Designing a minibinder against a bacterial DNA gyrase inhibitor

The target is a bacterial DNA gyrase inhibitor with this sequence: MTDSKIETTSAAAYIFMRRTGAYGAENAALMESFKAWLRSRNLLEEDSVILGIAQDDPAVTPPERCRYDVCFLTDDCRKRFEGTFDPVSGNRIEYGTTGGGVYAVFTIEHSAHAVEQAWNNLFAELSKYRLTVDRSRPVVERYACTMVRNHLCEICVPIQQPAG

The starting minibinder is: MTKKAKKVIKEVKESGDKEAGKLFKKIKKNPDDPDVDDLVAFRKAILSLIKEKKMTKKEKDDFLYLLGQQFKDSKSDELRLFLMGLSFAANS

In silico complex, binder last:
Amino acid sequence: MTDSKIETTSAAAYIFMRRTGAYGAENAALMESFKAWLRSRNLLEEDSVILGIAQDDPAVTPPERCRYDVCFLTDDCRKRFEGTFDPVSGNRIEYGTTGGGVYAVFTIEHSAHAVEQAWNNLFAELSKYRLTVDRSRPVVERYACTMVRNHLCEICVPIQQPAG
Amino acid sequence: MTKKAKKVIKEVKESGDKEAGKLFKKIKKNPDDPDVDDLVAFRKAILSLIKEKKMTKKEKDDFLYLLGQQFKDSKSDELRLFLMGLSFAANS
């Protein structure tokens, strides 16, 4: 991790595909399937944002029940795609929202290895900056297309606001 | 839960001779405020143990869940993020 910042995000809507099962390489495969589907529908634009959301805490959720969501931020696609299926992968397209909030945002290299190392190091980064996690919201991997073209992405840790 | 995951978690909890066991006991004594350097060492010890035992993916997943359960009541954000990070690292 090379940079960090504090960011307040707005609530946002998205469409998503979900995998249920132990976190690992299959989550990356889901992301690739989702990107292929987005391309097949000509949905990706220069300012598009894709999220990877680990919805469950593996310390308290059995591996077979852990949910990982790959999300495309959009205001416009719900009526077209909610409840439909990608015929190539068989995955269902679902609709969701984020509530927004305050995040510690870490910029990382856009590679599978760098993302795994970032997850590995989050506890040390949290301690260095004395941040308090908001446990009611998930950690989010953020893949903005403007950053991805520069070989970067972000991991966003939900935090409690330090002062009212 | 797999039999190997249950055996290995028991070994970690009970063994004072191995690095993973020593660090487990040290962290367990103050789970709400663990030393970050101990967590770094524990990560290395746990990943090394997984490799040494030649765990399958299911065995690794089960073991890491059982390990997480040992600290489920911890108030430490660092320990929570550490345990989540192990789940991502164990399959790399």

Every structure and outcome here is computed rather than measured, with effects on binding estimated from the interfaces of predicted complexes.

Q: What happens if the binder's fifth helix takes two mutations, aspartate 77 to alanine and arginine 80 to leucine?

A: The variant is far less likely to bind, by the model. Two salt bridges disappear, from Asp77 to target Arg135 and from Arg80 to target Asp57, along with the hydrogen bond from Asp77 to the backbone of target Val133. The new side chains still touch the target but cannot replace those polar links. Either mutation could be responsible.

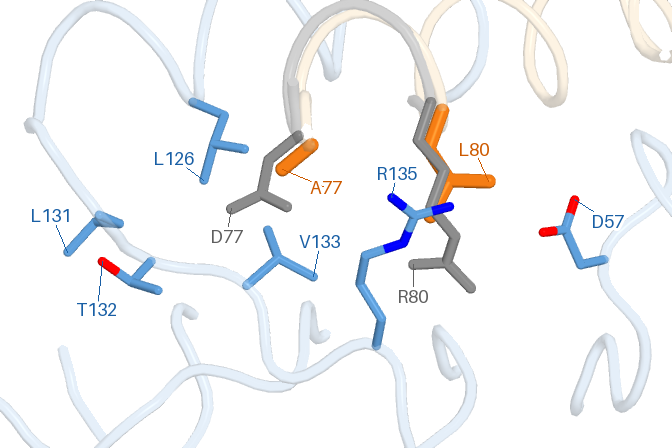
Aspartate 77 to alanine and arginine 80 to leucine, with old side chains in gray, new ones in orange, and target residues including Asp57, Val133 and Arg135 in blue. Only one of the repeated predictions is pictured each time, with dashes for its possible hydrogen bonds; the text follows the consensus of the predictions, so the two can differ.

Q: How does the starting design respond to changing tyrosine 65 to phenylalanine, in the fourth helix?

A: Its predicted chance of binding is about the same, and tyrosine stays. Both rings lie against the target loop from Val60 to Pro63, and phenylalanine also reaches target Ala59. The hydroxyl seems to contribute little.

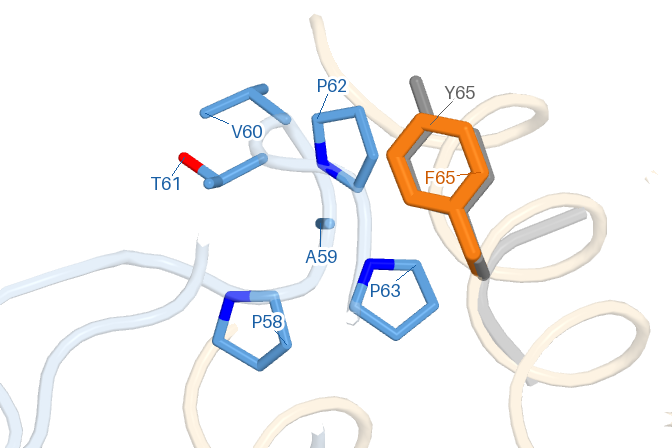
Tyrosine 65 to phenylalanine, beside target residues Pro58 to Pro63.

Q: What about serine 74 to phenylalanine, in the loop before the fifth helix?

A: By the model, binding becomes much less likely than for the starting design. The backbone of Ser74 hydrogen bonds to target Arg135, whereas Phe74 only grazes that residue. A bulky ring may keep the loop from presenting its backbone to the arginine.

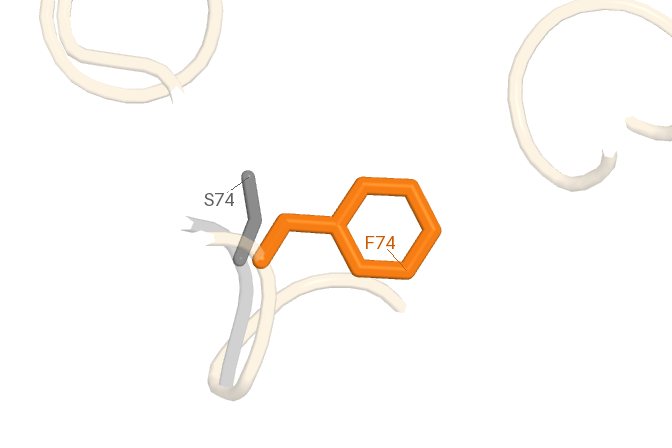
Serine 74 to phenylalanine, with no target residue near enough to be drawn.

Q: And serine 76 to glutamine, in the same loop?

A: The model rates this variant far less likely to bind than the start. Ser76 also offers a backbone hydrogen bond to target Arg135, while Gln76 has no lasting contact. Its neighbors suffer too: binder Lys75 loses its bond to the arginine, and Asp77 its bond to the backbone of target Val133. The small serine probably helps shape this whole turn.

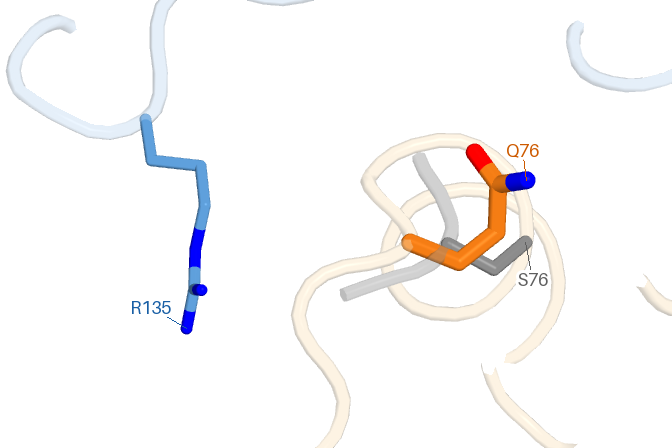
Serine 76 to glutamine, near target Arg135.

Q: What comes of pairing arginine 43 to glutamine, in the third helix, with phenylalanine 82 to leucine, in the fifth?

A: The pair is more likely to bind, by the model, and gives the best design so far. Gln43 keeps the hydrogen bond to the backbone of target Asn120, gives up one to target Asn121, and settles against target Phe123. Leu82 touches Phe123 just as the old ring does. Smaller side chains may fit better around this target aromatic, though neither mutation is tested alone. Both are carried forward.

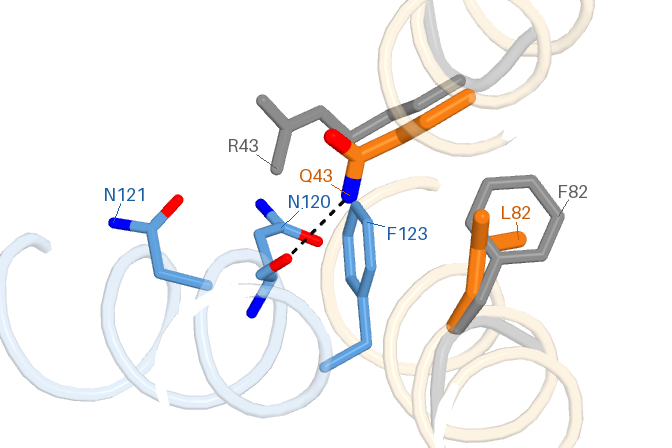
Arginine 43 to glutamine and phenylalanine 82 to leucine, with target Asn120, Asn121 and Phe123.

Q: Suppose this design takes leucine 39 to tyrosine, serine 74 to glutamate, serine 87 to lysine and phenylalanine 88 to tyrosine. What follows?

A: Binding is far less likely, according to the model, which cannot place the binder reliably. In the best design so far, Leu39 meets target Phe123, Ser74 bonds to target Arg135, Ser87 touches target Pro58, and Phe88 rests on target Tyr23 and Trp119. The earlier sensitivity of Ser74 makes it a suspect, but there are no trustworthy new contacts to explain the result.

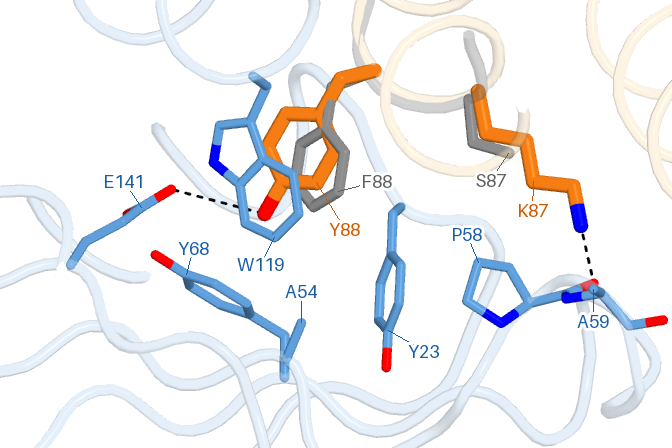
Phenylalanine 88 to tyrosine and serine 87 to lysine, with target residues including Tyr23, Pro58 and Trp119.

Q: How does a variant fare with lysine 75 to arginine in the loop, plus leucine 81 to histidine, serine 87 to threonine and alanine 89 to glutamine in the fifth helix?

A: It is much less likely to bind in the prediction, and its position on the target is uncertain. Lys75 and Ala89 hardly reach the target to begin with, but Leu81 sits among target Leu122, Phe123 and Leu126. A polar histidine plausibly suits that greasy patch poorly, although losing Ser87, as in the previous variant, could also matter.

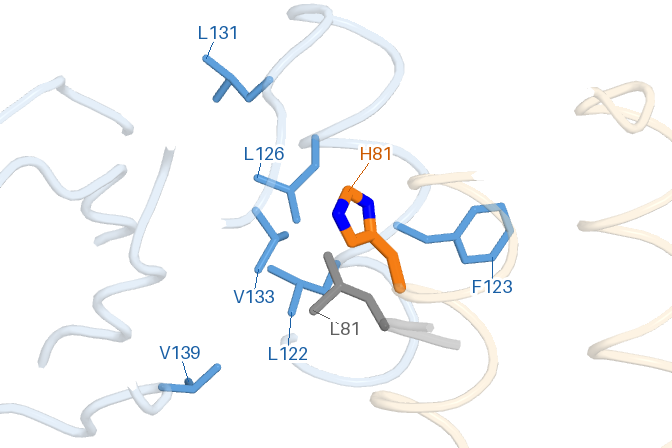
Leucine 81 to histidine, with target residues including Leu122, Phe123 and Leu126.

Q: What is the effect of tyrosine 65 to histidine, glutamine 69 to asparagine, glutamate 78 to glutamine and leucine 81 to phenylalanine?

A: The modelled likelihood of binding hardly moves, and the mutations are not kept. Phe81 retains the leucine's contacts and extends to target Val133, Val139 and Val157, so the patch appears to accept a larger hydrophobic group. His65 stays on the target loop and adds hydrogen bonds to its backbone at Pro58 and Thr61. Asn69 and Gln78 keep the old partners. Extra contacts need not make a better design.

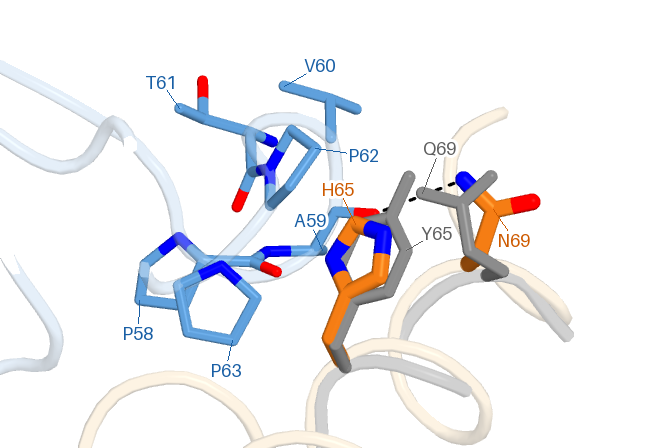
Tyrosine 65 to histidine and glutamine 69 to asparagine, along target residues Pro58 to Pro63.

Q: What if the mutations are leucine 39 to tyrosine, lysine 57 to tryptophan, phenylalanine 88 to methionine and asparagine 91 to serine?

A: The model finds this variant far less likely to bind. Locally the changes look reasonable: Tyr39 stays on target Phe123, Trp57 covers target Tyr23 to Ala25, and Met88 adds target Ala54 and Tyr68. Ser91 trades a hydrogen bond to the backbone of target Tyr23 for one to target Glu116. Elsewhere, however, binder Ser74 and Ser76 both lose their bonds to target Arg135, which may outweigh the gains.

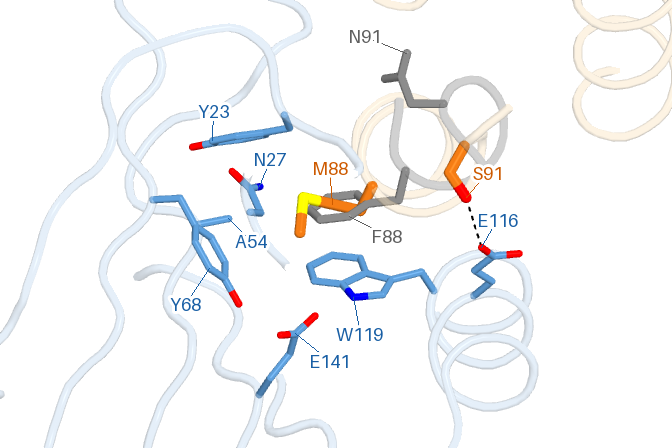
Phenylalanine 88 to methionine and asparagine 91 to serine, with target residues including Tyr23, Ala54, Tyr68 and Glu116.

Q: What does tyrosine 65 to alanine do on its own?

A: It makes binding less likely, by the model. Tyrosine spans the target loop from Val60 to Pro63, while alanine reaches only Pro63. Since the phenylalanine and histidine variants hold their ground, a flat ring over this proline-rich loop seems to be what counts.

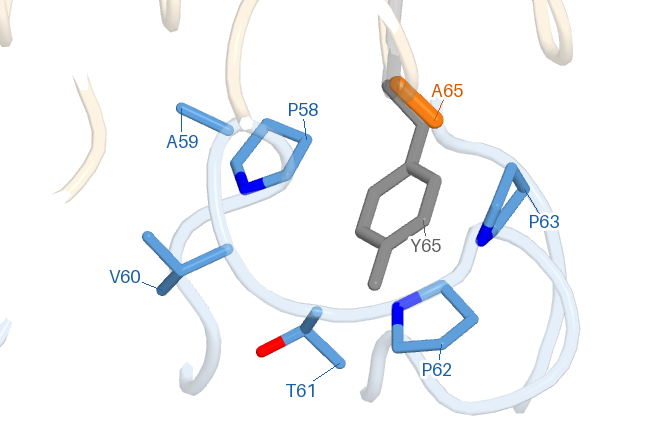
Tyrosine 65 to alanine, beside target residues Pro58 to Pro63.

Q: And arginine 80 to tyrosine, in the fifth helix?

A: This variant is more likely to bind, by the model, and becomes the best design so far. Arg80 forms a salt bridge with target Asp57 but also sits close to the positive target Arg135. Tyr80 lies against both, and against target Val133. Removing the repulsion while filling the space probably repays the lost salt bridge. The earlier leucine also removes the charge, but it touches less of the target and comes with the loss of Asp77.

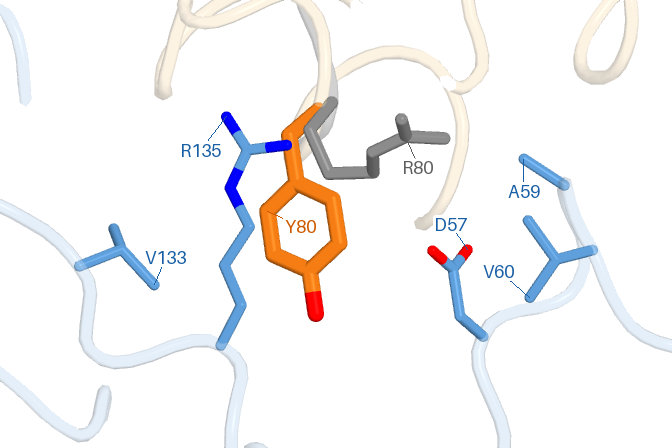
Arginine 80 to tyrosine, with target residues including Asp57, Val133 and Arg135.

Q: With Tyr80 in place, what results from valine 36 to tyrosine, aspartate 61 to valine, glycine 68 to valine and glutamate 78 to methionine?

A: The predicted chance of binding falls. Tyr36 adds contacts with target Phe123 and Ala124, Val61 keeps the aspartate's partners, and Met78 loses touch with target Phe123. Val68 now presses on target Ala59, while binder Tyr65 loses target Ala59, Val60 and Thr61. The valine may be crowding the ring off its loop, though no variant tests that separately.

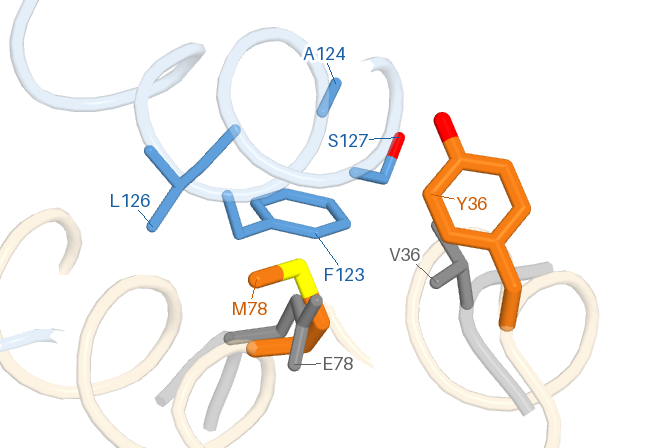
Valine 36 to tyrosine and glutamate 78 to methionine, with target Phe123, Ala124, Leu126 and Ser127.

Q: How about aspartate 61 to asparagine in the fourth helix, with leucine 83 to phenylalanine, methionine 84 to tyrosine and phenylalanine 88 to tyrosine in the fifth?

A: By the model, binding is more likely, so all four pass into the best design so far. Asn61 still touches target Ala22 and Pro63. Phe83 reaches target Ala59, where the leucine has no stable contact, and Tyr84 spreads from target Pro58 and Trp119 onto Tyr23, Ala54 and Asp57. Tyr88 stays on target Tyr23 and Trp119 and adds a hydrogen bond to target Asn27. Broader aromatic packing and the new bond may both help, but the credit cannot be divided.

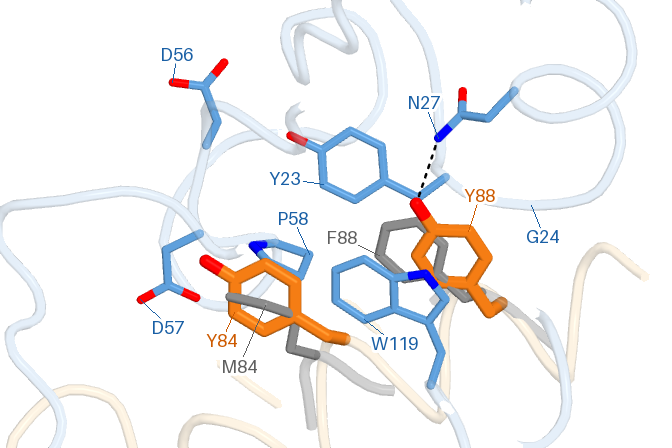
Phenylalanine 88 to tyrosine and methionine 84 to tyrosine, with target residues including Tyr23, Asn27, Pro58 and Trp119.

Q: What changes with glutamate 78 to valine, early in the fifth helix?

A: The variant is about as likely to bind, by the model, and glutamate stays. Both side chains touch target Phe123 and Ser127, which suggests that this spot has no need for a negative charge.

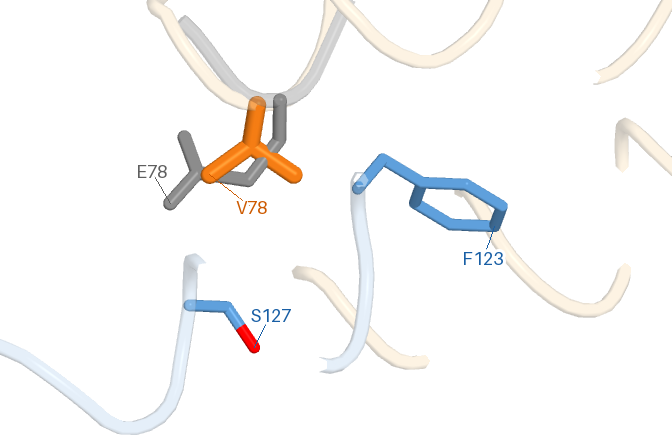
Glutamate 78 to valine, next to target Phe123 and Ser127.

Q: Where do lysine 57 to arginine, glutamate 78 to threonine, leucine 82 to phenylalanine and tyrosine 84 to isoleucine lead?

A: The model sees no real difference in the chance of binding, so the best design so far stands. Arg57 preserves the salt bridge with target Glu26, and Thr78 and Phe82 both touch target Phe123. Ile84 keeps only target Pro58 and Trp119. Binder Ser74 loses its backbone bond to target Arg135, but Lys75 gains one, perhaps compensating.

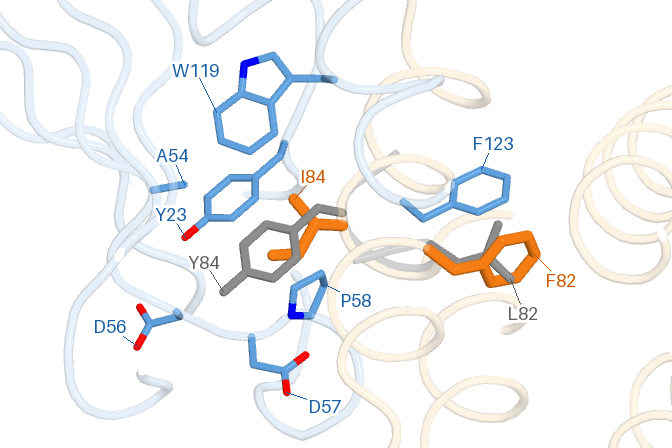
Tyrosine 84 to isoleucine and leucine 82 to phenylalanine, with target residues including Pro58, Trp119 and Phe123.

Q: What happens with lysine 75 to arginine, glutamate 78 to arginine, phenylalanine 83 to tyrosine and tyrosine 84 to proline?

A: Predicted binding is about equally likely, and nothing is carried forward. The backbone of Arg75 bonds to target Arg135, Arg78 hydrogen bonds to target Ser127, and Tyr83 stays on target Ala59. Pro84 retains target Pro58 and Trp119. Proline usually strains a helix, and the contacts do not show why it is tolerated here.

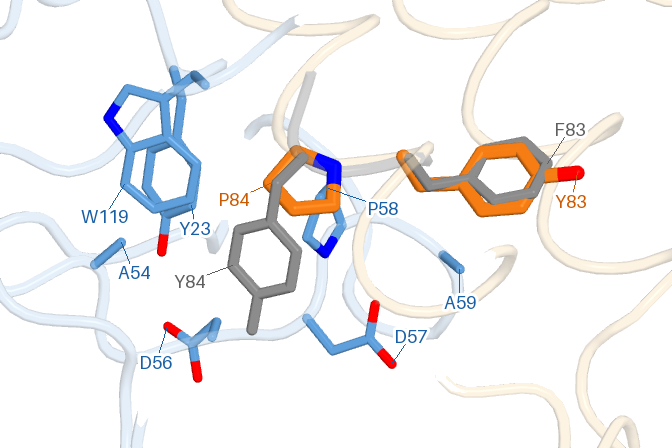
Tyrosine 84 to proline and phenylalanine 83 to tyrosine, with target residues including Pro58, Ala59 and Trp119.

Q: What does tyrosine 84 to isoleucine do by itself?

A: It leaves the modelled likelihood of binding essentially unchanged, and tyrosine is retained. Isoleucine gives up target Tyr23, Ala54 and Asp57 while holding Pro58 and Trp119, as every residue tried here does. The tyrosine's wider reach thus looks dispensable, and the earlier gain may owe more to the mutations that accompany it.

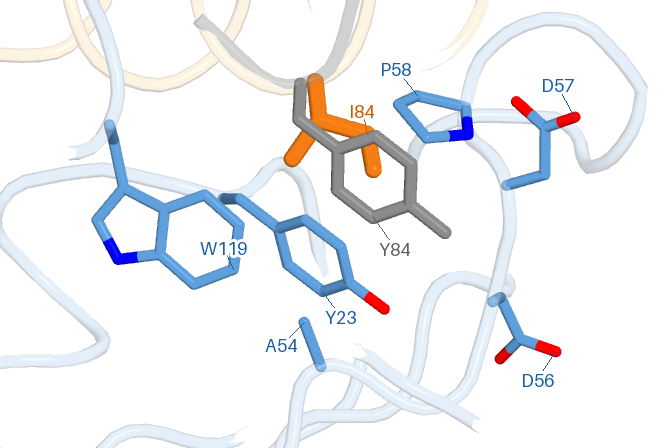
Tyrosine 84 to isoleucine, with target residues including Tyr23, Ala54, Asp57, Pro58 and Trp119.

The best design overall carries arginine 43 to glutamine, aspartate 61 to asparagine, arginine 80 to tyrosine, phenylalanine 82 to leucine, leucine 83 to phenylalanine, methionine 84 to tyrosine and phenylalanine 88 to tyrosine. By the model, it is far more likely to bind than the start, and its interface is predicted with confidence.

Its sequence is: MTKKAKKVIKEVKESGDKEAGKLFKKIKKNPDDPDVDDLVAFQKAILSLIKEKKMTKKEKNDFLYLLGQQFKDSKSDELYLLFYGLSYAANS

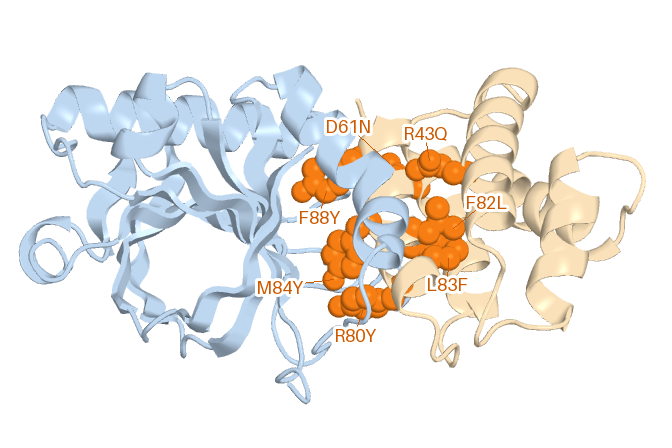
The whole final complex, with the target in pale blue, the binder in pale orange, and side chains that differ from the start as orange spheres.

The predictions favor a binder that surrounds target Arg135, using serines at 74 and 76 for backbone hydrogen bonds, aspartate at 77 for a salt bridge, and tyrosine instead of arginine at 80. Around target Phe123, they favor hydrophobic side chains at binder positions 39, 40 and 81, together with the pairing of Gln43 and Leu82. A ring at binder position 65 suits the target loop from Ala59 to Pro63. Binder Asn61, Phe83 and Tyr88 are favored as part of a group, with Tyr88 joining target Tyr23, Asn27 and Trp119.

Binder position 78 accepts varied chemistry, and 84 seems to need only nonpolar contact with target Pro58 and Trp119. The predictions argue against larger residues in place of the two loop serines, trimming position 65 to alanine, and removing the polar links at 77 and 80 together. Less certainly, because these come only in combinations, they discourage histidine at 81, tyrosine at 39, valine at 68 and replacing Ser87.